# Fitting an antibody Fv to a Pseudomonadaceae nitrite transporter

The site on this Pseudomonadaceae nitrite transporter posed a mixed chemical problem: a short helix carried acidic, basic and hydrophobic side chains close together, beside a strand and a positively charged loop. A binder had to accommodate them all at once.

Target sequence, possibly a single domain: MNIDKYTLGAYVEGGRLWPHVDCYGLVLEVRRDLGLPDWPEWAEMRKADGGFARACEEMIQTSVTRCAAEHGAVAAAYRGRVQDHVAIVLEVAGALEVLEINPKRNVSLTPLRRFERRFSRVEYYR

Starting Fv: VH: EVQLVQSGAEVKKPGASVKVSCKASGYTIKDYIMHWVRQAPGQGLEWIGYIYPGYDITTYRRKFQGRVTMTADTSTSTVYMELSSLRSEDTAVYYCARSIDLLKDNGRSYWGQGTLVTVSS VL: DVQVTQSPSSLSASVGDRVTITCRSSQSSDDDSISNDLSWYLHKPGKAPQLLIYEVSKRASGVPDRFSGSGSGTDFTLTISSLQPEDFATYYCQQDYAGKWTFGQGTKVEIK

Folding the sequences together gives this model.
Amino acid sequence: MNIDKYTLGAYVEGGRLWPHVDCYGLVLEVRRDLGLPDWPEWAEMRKADGGFARACEEMIQTSVTRCAAEHGAVAAAYRGRVQDHVAIVLEVAGALEVLEINPKRNVSLTPLRRFERRFSRVEYYR
Amino acid sequence: EVQLVQSGAEVKKPGASVKVSCKASGYTIKDYIMHWVRQAPGQGLEWIGYIYPGYDITTYRRKFQGRVTMTADTSTSTVYMELSSLRSEDTAVYYCARSIDLLKDNGRSYWGQGTLVTVSS
Amino acid sequence: DVQVTQSPSSLSASVGDRVTITCRSSQSSDDDSISNDLSWYLHKPGKAPQLLIYEVSKRASGVPDRFSGSGSGTDFTLTISSLQPEDFATYYCQQDYAGKWTFGQGTKVEIK
């Protein structure tokens, strides 16, 4: 998989239009690039008021299937009881990496186990 | 082996345009970003912009917006940079540079040999 | 717009010297980002620029161990632990922020 496109990403809170996206916007864009089904855009979702966590919980309960960490899986990352972040797992040169976007750092690619150590718990969905 | 070979030196008059070519071999140009950078005499390196041929994305540094156009011809594996309304301060060596391949050959960077463009009256 | 400032603008040194060049950016970076990347280049007259360091601290392919990069936040350093004759050149830091490149003004390292 060629990831050169994702080096152009810049973080924008609530962003849904490549290359200006937030963590969920990146997930949606990568899913399109992989040919996976579209997920809801949730244009008014925010982390600060708990809207992100509520939307993610609703989707987990109704629309997605829990899975192992695998290519194309969405990583749902928790800090304590709050789902704080989402990212996407890619297989790169025989290893699993996590592609994510954050303010300032923008797009990063991190070994799966190093990503997991940043959060209290990570769950994977397809 | 990845190589970037640029067109030869050019001499132009003020107000003219120049089109520099960068022929790529050893990879598929659709898959990578191509940057253009110049260095005027006695000056540092200056980024001009990039093209991503596979997605038809271009971005230009603000100072060149409206004077620069980047294009690609995938059938000849060639990227072009055209700079119009030339001024004497556009005299520089112009380089094409491919994006770093973070996945295949970590830390390899490929640059063309440079093209001297001289703008003189 | 990202701004990048190098120090010093030039220096004179002898073979075997330890050389340190600093770079300050208006935009922070670290070694995990692929769309916010801080790099160092070497440039000699008549030759294309050569990548030395990418992602703050990673040596490019074929670059000798005497070159090292470090830093975090907005302050970054290139160190040459023991200067060699081939190291007399101009050095540039460069930040790639979402595909937009910004070069420092350069540091010329000259033989003493």

All structures and binding effects described here were predicted by computation, and none was measured. Numbering runs sequentially along each chain, with binder residues marked VH or VL.

## VL CDR1 and the VH loops facing the helix

VL I34V shortened an isoleucine that lay against target Thr7 and Val107 and shared a backbone hydrogen bond with Val107. The variant came out far behind the starting design in the prediction. No reliable bound arrangement emerged, so contacts could not explain the loss.

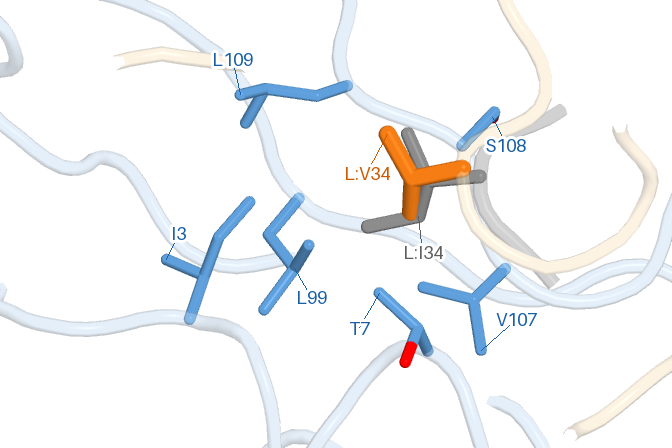
VL I34V near target Thr7 and Val107, with the old side chain gray, the new one orange and target residues blue. Throughout, dashed lines are the polar contacts of just the one model drawn; the discussion ignores those that don't recur across predictions.

VH S99R replaced a serine that hydrogen-bonded to target Asp4. The modelled interaction got stronger, making this the best design so far. Arginine rested against target Thr7 and hydrogen-bonded to it, while VL Asn36 lost its bond to the backbone of target Lys104. The longer side chain probably reached the helix more effectively.

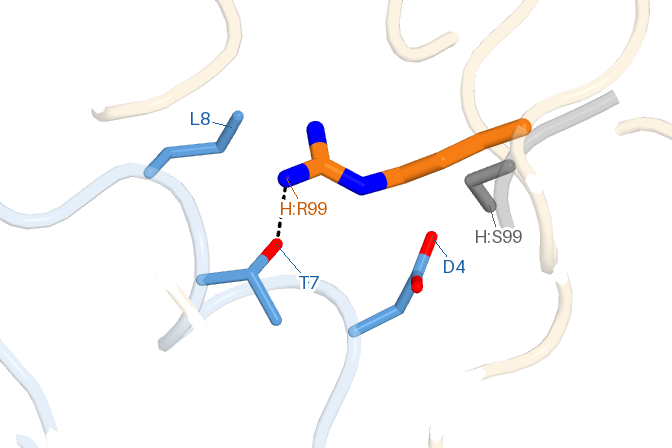
VH S99R beside target Asp4, Thr7 and Leu8.

VH Y32N exchanged a tyrosine that only grazed target Asp4. The prediction was essentially unchanged, and tyrosine stayed. Asparagine made equally little contact, suggesting a peripheral position, although VH Asp101 now sat near the like-charged target Asp4.

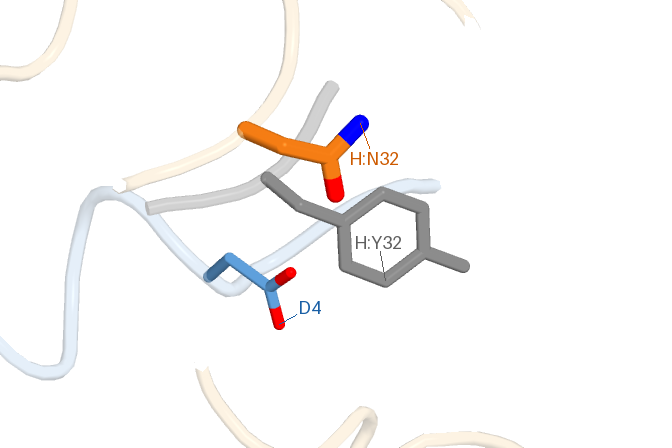
VH Y32N next to target Asp4.

VH R99H put a ring in place of the arginine contacting target Thr7. It was inferior by the score, so arginine remained. Histidine kept a hydrogen bond to that threonine but lost the packing, perhaps because it was shorter and less flexible.

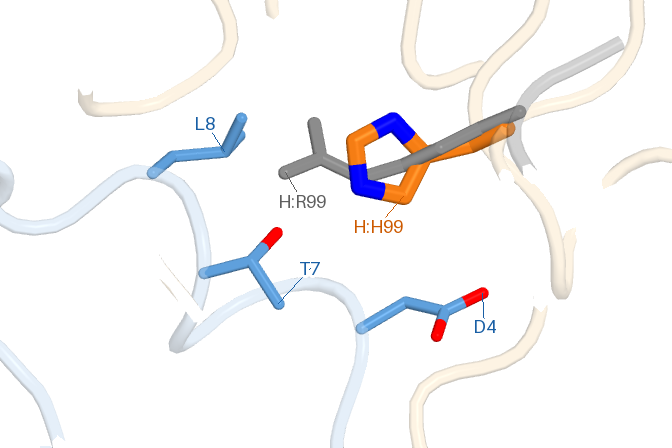
VH R99H with target Asp4, Thr7 and Leu8.

## VH CDR3, VH CDR2 and the helix's charges

VH D101S removed an aspartate that had no consistent target partner. This variant came out ahead in the prediction and was carried forward. Serine hydrogen-bonded to target Asp4, as did the backbone of VH Leu102. VL Ile34 gained contact with target Ser108 and Leu109, while the VH Asp31 backbone lost its bond to target Asn2. Trading a negative charge for a small hydroxyl plausibly let the loop approach the target's carboxylate.

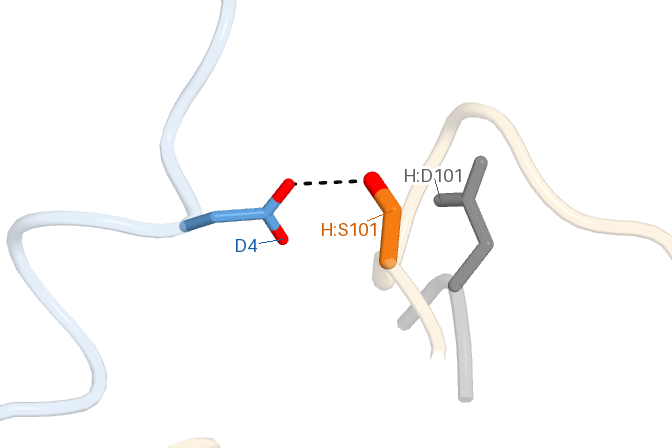
VH D101S beside target Asp4.

VH Y55R introduced a positive charge where tyrosine had leaned on target Lys5. It finished about level by the score and was not kept. Arginine formed a salt bridge with target Glu29 but also approached the positive target residues Lys5 and Arg32. Attraction and repulsion may have cancelled, though contacts shifted elsewhere too.

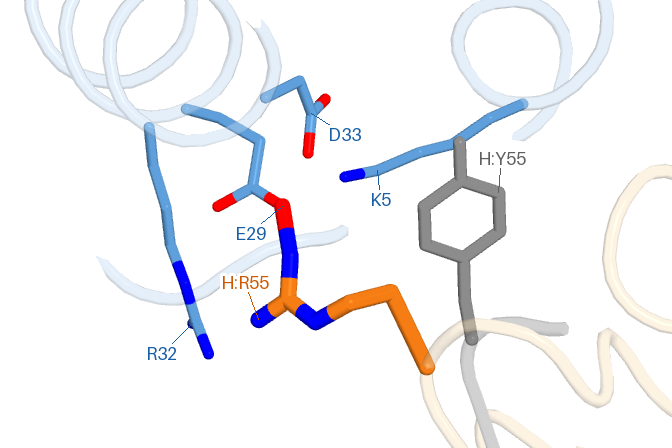
VH Y55R among target Lys5, Glu29, Arg32 and Asp33.

## The loops around target Asp4, Thr7 and Leu8

VL S35F replaced a serine that touched target Thr7 and Val107 and hydrogen-bonded to target Asn106 and the Val107 backbone. The modelled interaction got much weaker, and the change was dropped. Phenylalanine lay against target Ile3, Asp4 and Thr7 in an altered pose, without serine's polar contacts. VH Ser101 and Leu102 also lost their bonds to target Asp4, suggesting that the ring could fit only by displacing the binder.

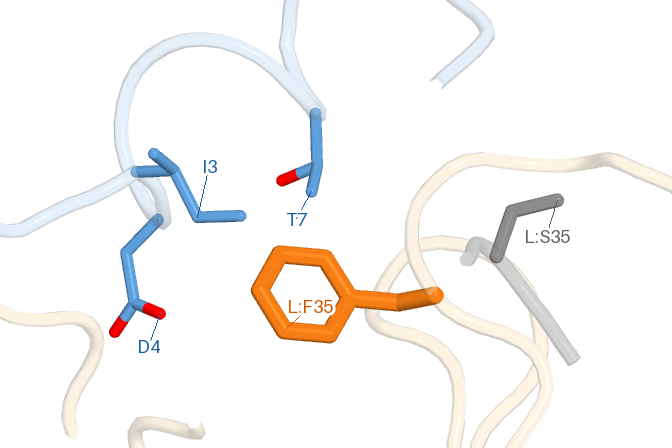
VL S35F near target Ile3, Asp4 and Thr7, with the old binder superimposed on the new pose.

VH S101N substituted an amide for the hydroxyl bonded to target Asp4. This was computed to be unfavorable, so serine stayed. Asparagine merely brushed target Asn2 and Asp4, and VH Leu102 lost both its backbone bond to target Asp4 and its contact with target Ile3. Neutrality alone was apparently insufficient, with size and donor geometry probably mattering too.

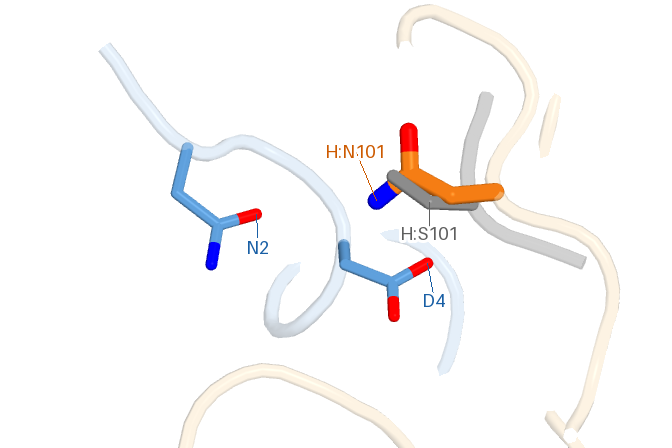
VH S101N beside target Asn2 and Asp4.

VL G99L added a side chain where glycine had scarcely met target Thr7 and Leu8. The variant fell far behind the best design so far in the prediction. Leucine packed against both residues, but the hydrogen bonds from VH Arg99 to target Thr7 and from VH Ser101 to target Asp4 disappeared. The added bulk may have shifted the helix relative to VH CDR3, or the VL loop may have needed glycine's backbone freedom.

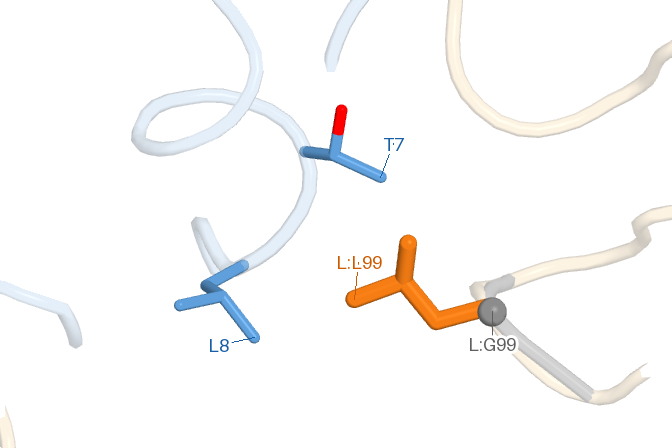
VL G99L at target Thr7 and Leu8, with the old binder overlaid on the new pose.

VL A98F enlarged an alanine in light contact with target Thr7, Leu8, Gly9 and Asn106. It was far inferior by the score and was discarded. The complex could not be modelled with confidence, leaving crowding as a plausible but unconfirmed cause.

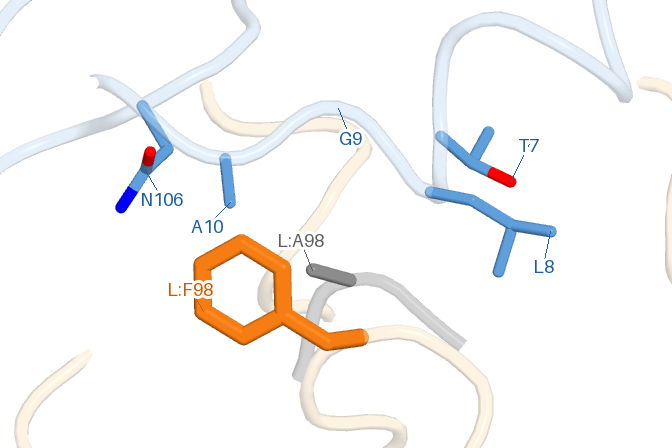
VL A98F among target Thr7, Leu8, Gly9, Ala10 and Asn106.

## Polar contacts on the VH side

VH Y55D placed an acid at the position where tyrosine rested on target Lys5. The change was computed to be favorable and joined VH Arg99 and Ser101 in the best design so far. Aspartate kept the packing and added a salt bridge to that lysine, which probably outweighed its proximity to target Glu29. Elsewhere, VH Asp31 regained its backbone bond to target Asn2, VH Arg99 traded its hydrogen bond with target Thr7 for packing, and VL Ile34 lost contact with target Ser108 and Leu109.

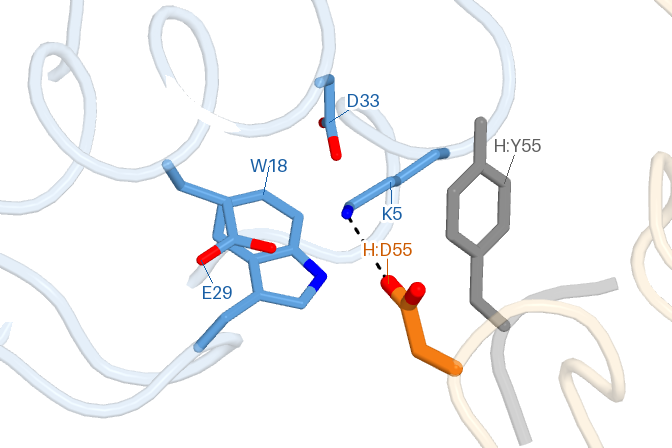
VH Y55D with target Lys5, Trp18, Glu29 and Asp33.

VH S101D restored the starting aspartate in place of the serine bonded to target Asp4. The modelled interaction got weaker, so serine was retained. Aspartate again found no lasting partner, and VH Ile57 lost contact with target Trp18. Together with the asparagine result, this suggested a need for a compact donor, with charge repulsion a possible extra cost.

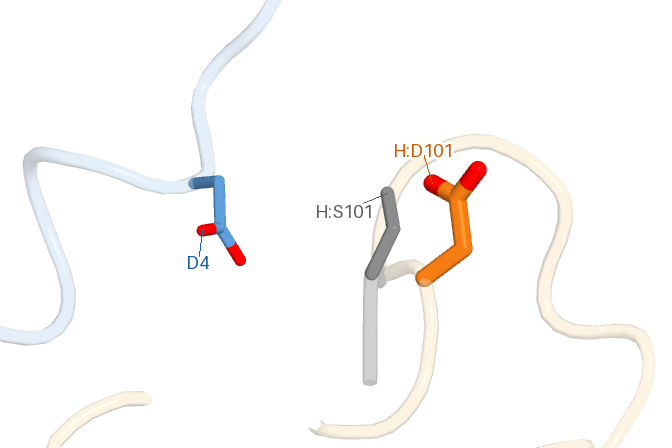
VH S101D next to target Asp4.

VH R99Q removed the charge of the arginine now packed against target Thr7. The two designs were roughly tied in the prediction, and arginine was kept. Glutamine hydrogen-bonded to the threonine. Since histidine had also done so, a flexible side chain with enough reach seemed to explain this position better than charge or that bond alone.

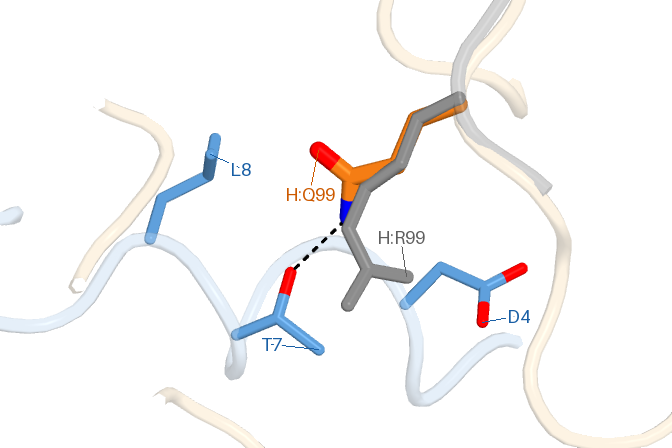
VH R99Q near target Asp4, Thr7 and Leu8.

## VL CDR1 along the target strand

VL S35L replaced the serine nestled against target Thr7 and Val107 and hydrogen-bonded to target Asn106 and the Val107 backbone. It was computed to be strongly unfavorable and was set aside. Leucine touched target Thr7, Val107 and Ser108 but made none of those bonds, even the one between backbones. As with phenylalanine, hydrophobic contact apparently could not replace a close polar fit.

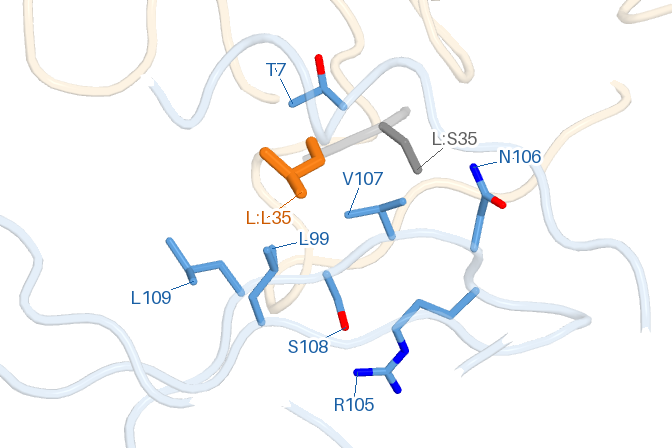
VL S35L alongside target Thr7, Asn106, Val107 and Ser108.

VL I34V was tried again in the updated design, where isoleucine contacted target Tyr6, Thr7 and Val107 and paired with the Val107 backbone. It came out behind in the prediction, though by less than before, and isoleucine stayed. Valine preserved the backbone bond and touched target Ser108 but no longer reached Tyr6, while VH Ile57 parted from target Trp18. Isoleucine's extra carbon probably filled the space between helix and strand better.

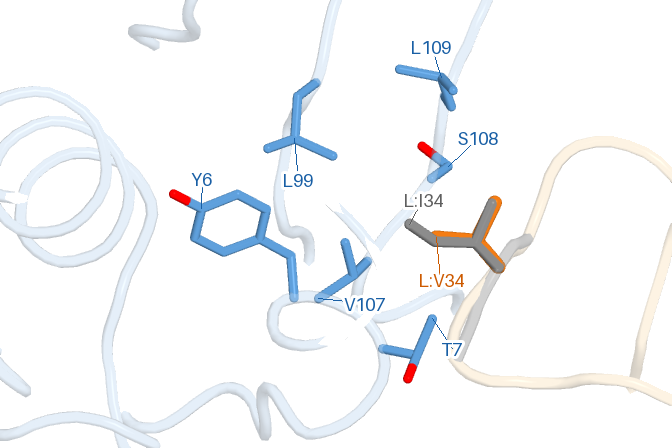
VL I34V among target Tyr6, Thr7, Val107 and Ser108.

## The whole interface

The best design overall combined VH Y55D, S99R and D101S with an unchanged VL. It came out far ahead of the start in the prediction, with a confidently modelled interface.

Final Fv: VH: EVQLVQSGAEVKKPGASVKVSCKASGYTIKDYIMHWVRQAPGQGLEWIGYIYPGDDITTYRRKFQGRVTMTADTSTSTVYMELSSLRSEDTAVYYCARRISLLKDNGRSYWGQGTLVTVSS VL: DVQVTQSPSSLSASVGDRVTITCRSSQSSDDDSISNDLSWYLHKPGKAPQLLIYEVSKRASGVPDRFSGSGSGTDFTLTISSLQPEDFATYYCQQDYAGKWTFGQGTKVEIK

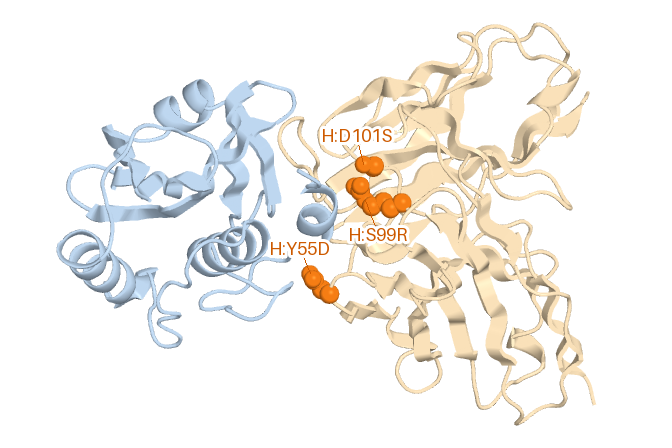
The final complex, with the target pale blue, the binder pale orange and the side chains changed by VH Y55D, S99R and D101S as orange spheres.

Along the helix, the predictions favored an acid at VH 55 for target Lys5, a small hydroxyl at VH 101 for target Asp4, and a flexible arginine or glutamine at VH 99 for target Thr7. Along the strand, they favored VL Ile34 for packing and VL Ser35 for hydrogen bonding, both paired with the backbone of target Val107.

Other modelled contacts came from positions that were never varied. VH Ile33, Tyr50 and Tyr52 covered target Leu8, VH Leu102 and Leu103 met target Ile3, and VL Asp30 and Asp32 formed salt bridges with target Arg105.

The predictions disfavored aspartate or asparagine at VH 101, histidine or serine at VH 99, and valine at VL 34. They weighed heavily against bulky hydrophobic residues at VL 35, 98 and 99, favoring the small serine, alanine and glycine already there.